The starting design was an 89-residue minibinder with three helices, modelled against a thioredoxin-dependent peroxiredoxin. The effects described here come from structure prediction, as do the structures themselves, and real binding may differ.

Target: MSTFPGVGDPLPDLPLTAPDGSVVKPSDFAGRKLVVFFYPKDDTPGCTTENKDFSALAEEFAAAGTALLGVSKDPPKKHEKFIAKHGLAAPLASDAEEGGLSDALGIWTEKSMYGRTYMGMERTTYLVGADGRIAQVWNKVKVKDHAAQVLAAAQAL

Starting binder: DDDDLDDLDSSDFVDDFQDFLDDMAQLLDEADPKGYGEDEREFFRNLQEELQRYIETVKNKANRRRFVRRILRRHRRRFDRVLDRLLAR

Predicted structure:
């Protein structure tokens, strides 16, 4: 069984797709700290709250030398609509292809509810140092207060 | 069936159920290139909105858990049918 990347490891430099169809890779952020937050689905209440919470702190993240990137498996055109609908400040990227970044991180995984199992995105956030290495991981994220906790960690990094 | 509901008494249970509804929205969009069920998408969307409205005003954890247990009891067979169809492949 392979192990998935964790604290101290490089964030895998796999391509994602921006809302305009262009390629985004973790290496595009080299030299800056990076927060990548993975969420299940655009325009659901929990994911909307999470995205709005990060957007509300976007200037604080920038002041801490930290870029933001939200990732879901939604297609780029859905991200475009989601950003426009809610005025989101954090950039989004699509991980819709098989074998992409969320697969490599092990967070596109089996989940369960009331005894039933299904594949889904485990809500997970990575803080990546300017050297491209994972500095901190929040797995099975609960949205309340999460963006503020991530900001504090980025400020301290 | 009731044993499954007993697992929902954890301190994180309401948050886990919100995540489940988000996951269902994702699965429905991925699985239905052929117009799978506008009714099913609307059902889950309405449920997400109903839950969100409730938890914005009701902060008591026990009341929140009872609310979600009621939702699960009311709609358990529908949730199972949708999951069975989504996972049959």
């Amino acid at each position: 069984m392979s192990t998935f990347p964790g604290v101290g490891d490089p964030l895998p430099d796999l391509p994602l797709t921006a809302p305009d169809g262009s390629v985004v890779k973790p290496s595009d952020f080299a030299g800056r700290k990076l927060v990548v937050f993975f969420y299940p689905k655009d325009d659901t209440p929990g994911c909307t709250t999470e995205n709005k919470d990060f957007s509300a702190l976007a200037e604080e993240f920038a002041a801490a030398g930290t870029a933001l990137l939200g990732v879901s498996k939604d297609p780029p055109k859905k991200h475009e609509k989601f950003i426009a609908k809610h005025g989101l400040a954090a950039p989004l990227a699509s991980d819709a292809e098989e074998g992409g970044l969320s697969d490599a991180l092990g967070i596109w995984t089996e989940k369960s509810m009331y005894g039933r199992t299904y594949m889904g995105m485990e809500r997970t956030t990575y803080l990546v140092g300017a050297d491209g290495r994972i500095a901190q991981v929040w797995n099975k994220v609960k949205v309340k207060d999460h963006a503020a906790q991530v900001l504090a960690a980025a400020q301290a990094l | 069936d009731d044993d499954d509901l007993d697992d929902l008494d954890s301190s994180d249970f309401v948050d886990d159920f919100q995540d489940f509804l988000d996951d269902m929205a994702q699965l429905l969009d991925e699985a239905d290139p052929k117009g799978y069920g506008e009714d099913e998408r609307e059902f889950f969307r309405n449920l997400q909105e109903e839950l969100q409205r409730y938890i914005e005003t009701v902060k008591n954890k026990a009341n929140r858990r009872r609310f979600v247990r009621r939702i699960l009891r009311r709609h358990r067979r529908r949730f199972d049918r949708v999951l069975d169809r989504l996972l049959a492949r």

The binder's first helix lay across the target, with its acidic side chains paired to target residues K41, K78, K111, R123 and K142, and its hydrophobic ones against M113, Y114 and Y118. The second helix touched the target's T44 and P45, and the third met Y114, R116 and Y118. Each variant was compared with the parent sequence, meaning the best design up to that point. All swaps were in the binder.

The first variant combined D19R, D23N and R76N. D19 had formed a salt bridge with the target's R123, D23 had paired with K111 and hydrogen-bonded to Y118, and R76 had grazed Y114. The variant ranked far lower, and the model could not place it reliably. Removing two negative charges and putting an arginine near R123 probably spoiled the charge match.

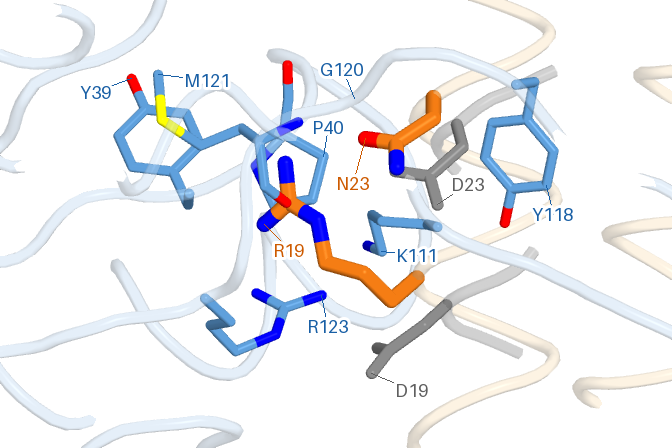
D23N and D19R, laid onto the earlier design's pose near target K111, Y118 and R123, with old side chains gray, new ones orange and target residues blue. Each close-up shows one of several predicted models, with close polar atoms joined by dashes; the text goes by what most predictions agree on, which may be fewer bonds.

A25L enlarged a first-helix alanine that rested against the target's K41. This design was predicted to bind more tightly and became the parent sequence. The leucine also lay against K41, while binder Q26 gained a hydrogen bond to that lysine, M24 reached target Y118 and E30 reached W108. A lysine has a long hydrocarbon stem, which leucine may cover better than alanine can.

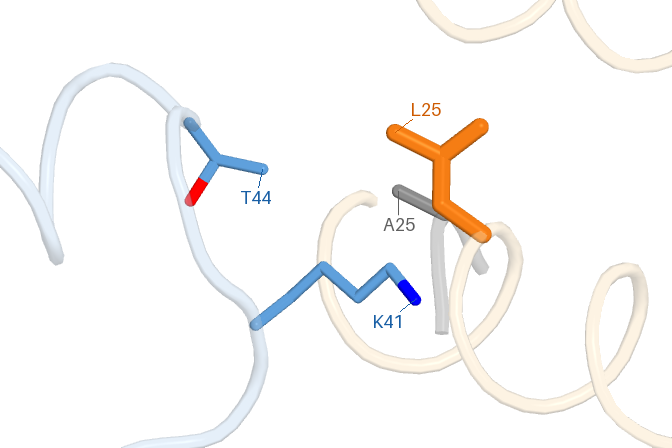
A25L beside target K41 and T44.

Next came D7L, Q48W and D84Y. D7 had no lasting contact, Q48 lay on the target's T44 and P45, and D84 paired with R116. Predicted binding was much weaker. W48 sat against P45 and G46, L7 only brushed Y114, and Y84 made no consistent contact. Either the lost salt bridge or the bulk of tryptophan could have contributed.

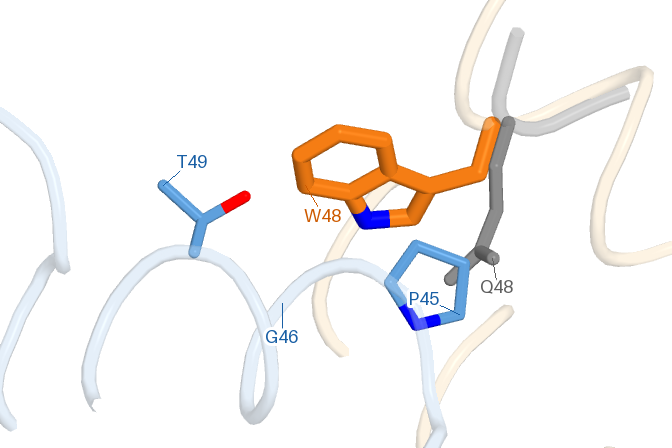
Q48W near target P45, G46 and T49, with the old binder laid onto the new pose.

D4L and D7M changed two loop residues that had no regular hold on the target, while D23F replaced the partner of target K111 and Y118. Together they ranked far lower, leaving the binding pose uncertain. Phenylalanine can supply neither the salt bridge nor the hydrogen bond of D23, making it a plausible cause.

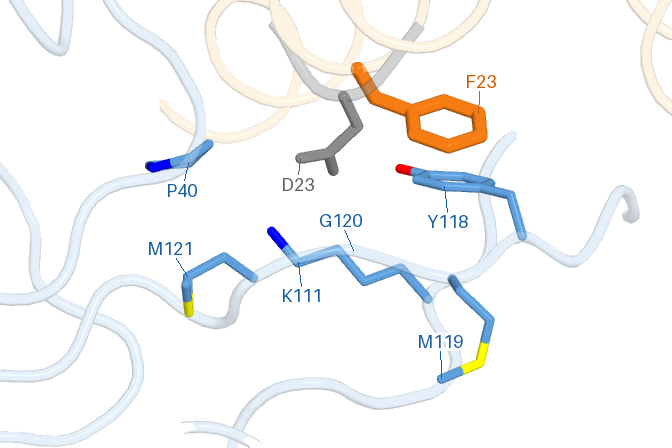
D23F near target K111, Y118 and M121.

L72T put a small polar residue where a third-helix leucine had touched the target's Y114. The ranking hardly moved, and the parent sequence stayed. Threonine kept the contact and added a hydrogen bond, and binder R76 bonded to the backbone of Y114. Such bonds may gain little because they replace bonds to water.

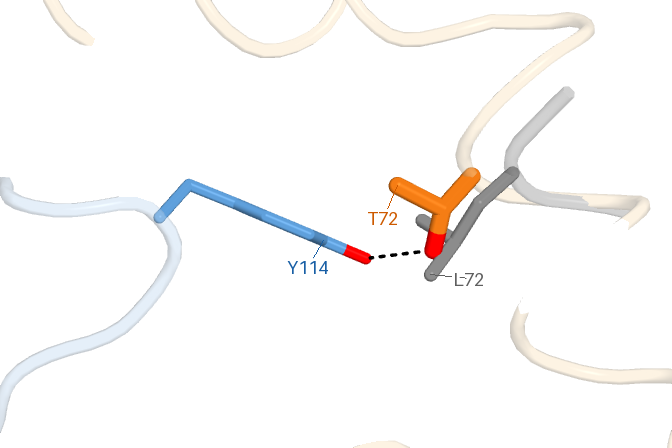
L72T beside target Y114.

Another variant carried D4Y, L5E and Q26V. Of the old residues, only Q26 engaged the target, lying along K41 and hydrogen-bonding to it. The swaps were predicted to destabilize the complex. Y4 reached Y114, E5 stayed free, and V26 touched K41 without the hydrogen bond, while binder E30 left W108. Losing the glutamine's polar tip may have outweighed the new aromatic contact.

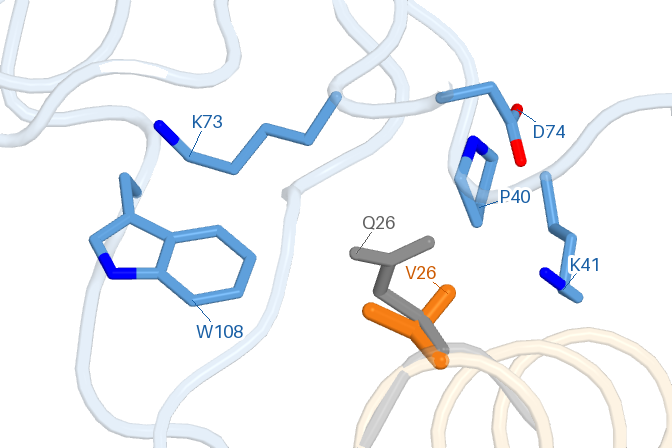
Q26V among target P40, K41, K73 and W108.

L72M gave the leucine next to target Y114 a more flexible replacement. Predicted binding was essentially unchanged, and the swap was not kept. Methionine met the same ring, suggesting, together with the threonine result, that this position tolerates different side chains.

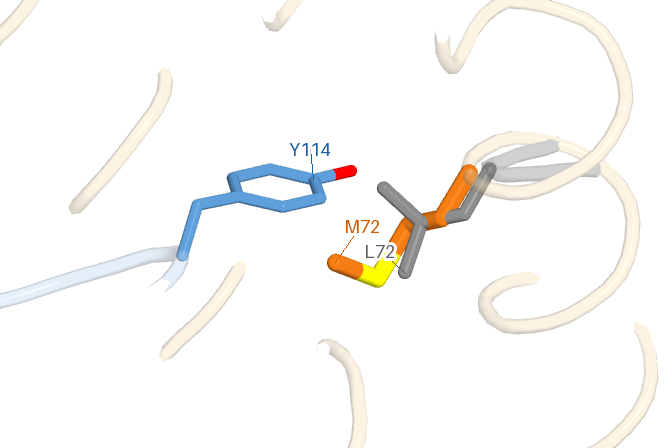
L72M beside target Y114.

D7N removed a charge from a loop residue with no lasting target contact. The variant ranked about level with the parent sequence, which was retained. Asparagine found no partner either, so this charge probably mattered little.

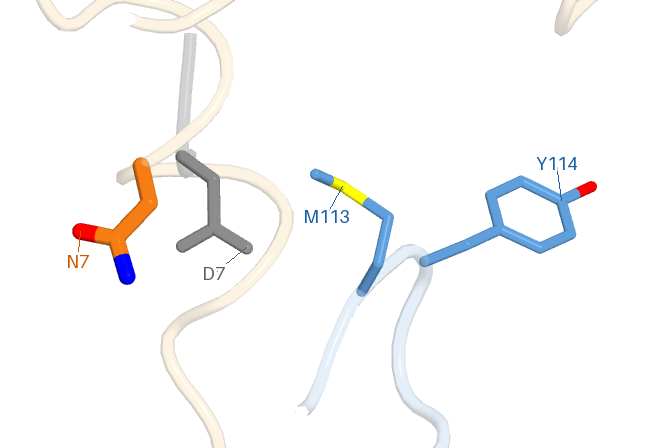
D7N with target M113 and Y114.

D4R, R45N and L83T were tried together. Binder D4 and R45 had no consistent contacts, whereas L83 leaned on the target's R116. The result ranked far lower. R4 reached Y114, N45 stayed unengaged and T83 still touched R116, but binder Q26 lost its hydrogen bond to K41. These modest changes do not readily explain so large a drop.

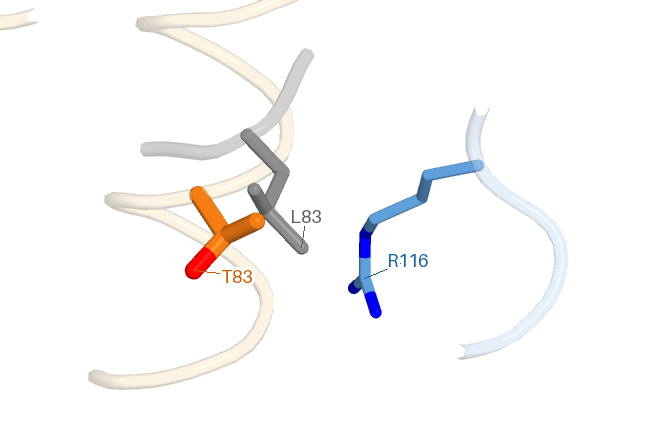
L83T beside target R116.

The following variant combined L8F, M24Q and Q26E. In the parent sequence L8 had no stable contact, M24 lay on the target's Y118, and Q26 bonded to K41. It was predicted to bind much more weakly, and no dependable pose emerged. Glutamine may have suited the tyrosine ring poorly, or the added charge may have been unwelcome near target D74.

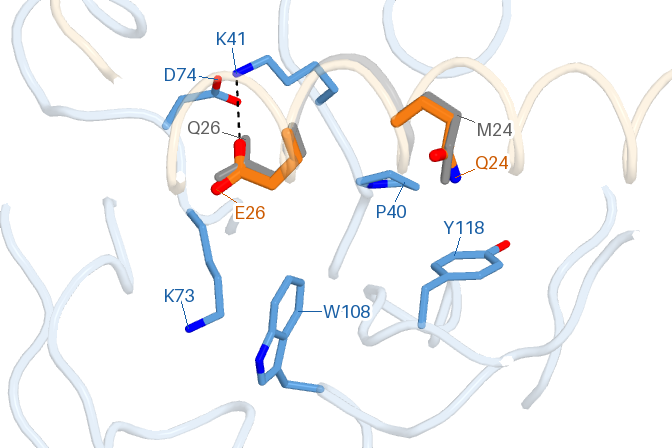
Q26E and M24Q near target K41, D74, W108 and Y118.

D3F, L5K and F13E altered two unengaged loop residues and a phenylalanine that just brushed the target's M113. This combination ranked lower. None of the new side chains held on to the target, although binder D16 now touched M113. The contacts offer no clear cause, but replacing two hydrophobic residues with charged ones might have loosened the binder's own packing.

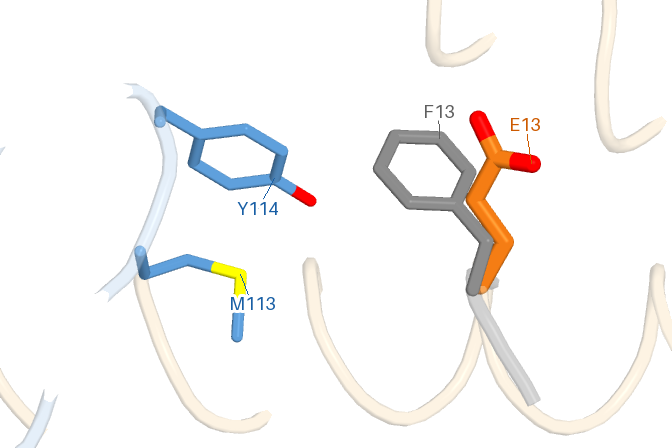
F13E near target M113 and Y114.

L8V, D22Y and D29Y came next. L8 was unengaged, and D29 paired with the target's K41. D22 touched P40, hydrogen-bonded to T44 and formed a salt bridge with R123. The model predicted a much less stable complex. Y22 moved to P45 and G46, while V8 and Y29 had no steady partners. Binder D16 and D19 lost their salt bridges too, and L25 left K41, suggesting that the bulky ring at position 22 displaced the helix.

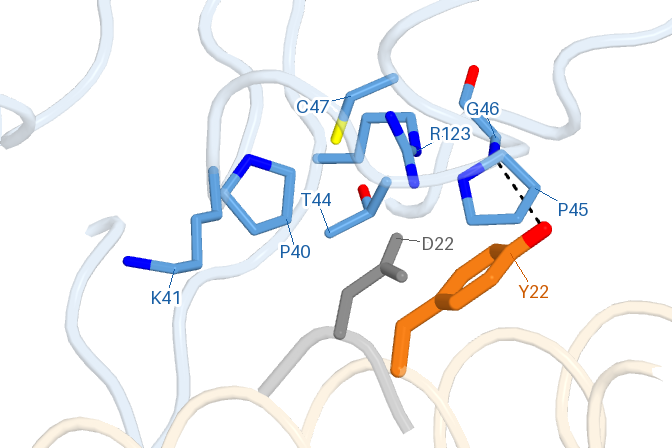
D22Y among target P40, T44, P45, G46 and R123.

D22N alone exchanged that aspartate, the partner of target P40, T44 and R123, for its neutral amide. It ranked far lower. Asparagine kept the hydrogen bond to T44 and touched K41, but lost P40 and the salt bridge. A polar group of this size may sit poorly here without a charge to pair with R123, though the contacts do not settle the reason.

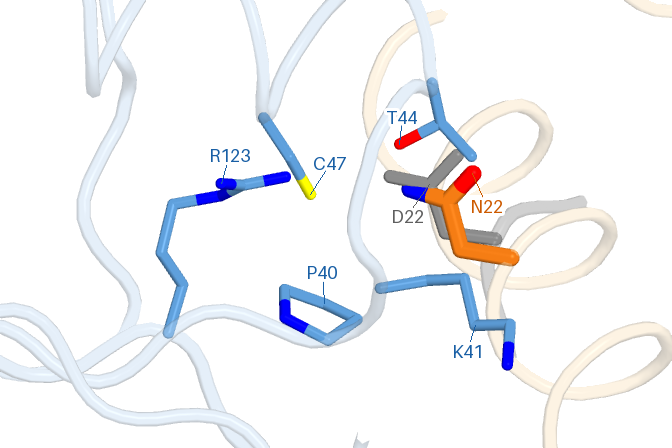
D22N near target P40, K41, T44 and R123.

L5Y, D12E and F20G changed a free loop residue, an aspartate touching target K142, and a phenylalanine resting on M113 and Y118. Predicted binding weakened sharply. Y5 found no partner and E12 still touched K142, but G20 scarcely reached either of its former neighbours. Glycine removes the aromatic surface and tends to destabilize helices, so it was the likeliest cause.

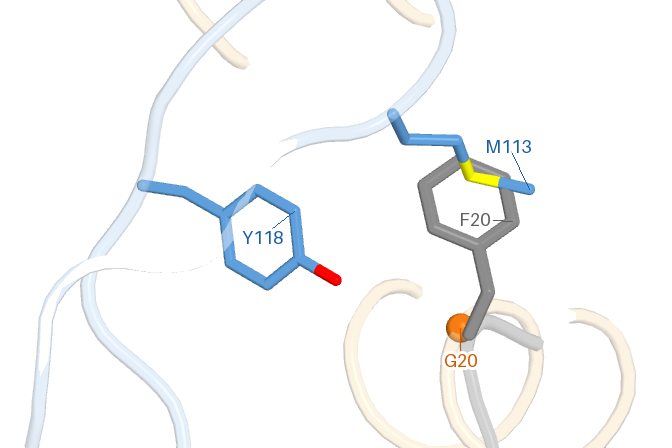
F20G beside target M113 and Y118.

D19M replaced the aspartate paired with the target's R123 by an uncharged residue. The variant ranked far below the parent sequence. Methionine lay against R123 but could not form the salt bridge, and the pairing with K142 passed from binder D16 to D12. This single swap suggested that position 19 needs its negative charge, consistent with the earlier variant containing D19R.

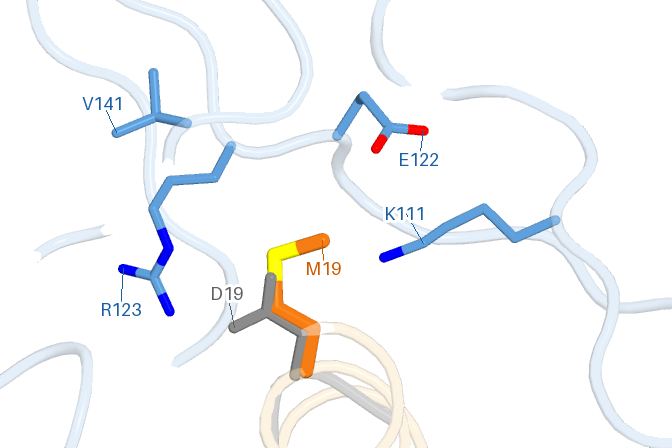
D19M near target K111, E122, R123 and V141.

D22A, D29E and E30Q were made together. D22 had engaged target P40, T44 and R123, D29 had paired with K41 close to the like-charged D74, and E30 had touched W108. The swaps were predicted to stabilize the complex, and this variant became the parent sequence. A22 rested on T44, E29 kept the K41 salt bridge while remaining near D74, and Q30 only skimmed K73 and W108. Binder Q26 switched its hydrogen bond from K41 to the backbone of P40.

The salt bridge at position 22 was thus dispensable in this combination. Alanine may fit where tyrosine was too large, without leaving a poorly satisfied polar group as asparagine might. The other two swaps could also have compensated, so none can take the credit alone.

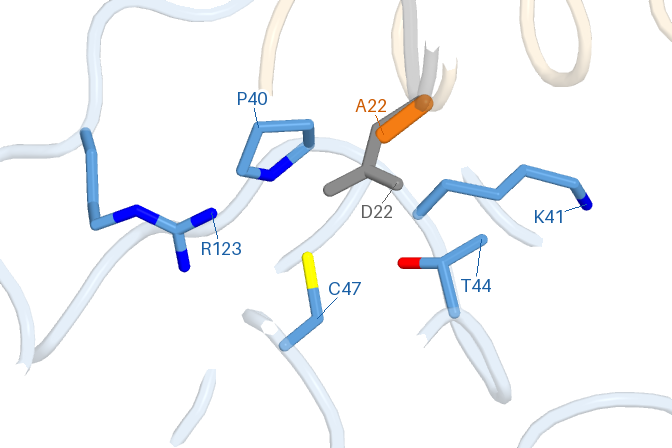
D22A near target P40, K41, T44 and R123.

That variant was the best overall. It carried D22A, A25L, D29E and E30Q, ranked far higher than the starting design and had a confidently predicted interface.

Final binder: DDDDLDDLDSSDFVDDFQDFLADMLQLLEQADPKGYGEDEREFFRNLQEELQRYIETVKNKANRRRFVRRILRRHRRRFDRVLDRLLAR

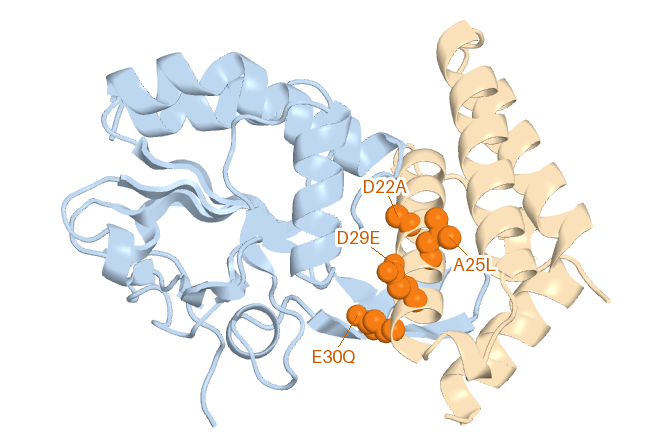
The whole final complex, with the target pale blue, the binder pale orange and side chains that differ from the start shown as orange spheres.

Against this target, the predictions favor a first helix that offers acidic side chains to basic residues and hydrophobic ones to the surfaces between them. Single swaps supported aspartate at binder position 19, facing target R123, and leucine at 25, against K41. Combined swaps pointed less directly to aspartate at 23 for K111 and Y118, an aromatic ring at 20 for M113 and Y118, and glutamine at 26 near P40 and K41. The best design also placed alanine at 22 against T44, with acids at 16, 29 and 84 for K142, K41 and R116.

Binder position 72 accepted leucine, methionine or threonine beside target Y114, and no variant with a swap in the N-terminal loop improved the ranking. The predictions argue against neutralizing or reversing the charge at 19, placing asparagine at 22 and, more tentatively, removing the acid at 23, putting a bulky ring at 22 or stripping the side chain from 20.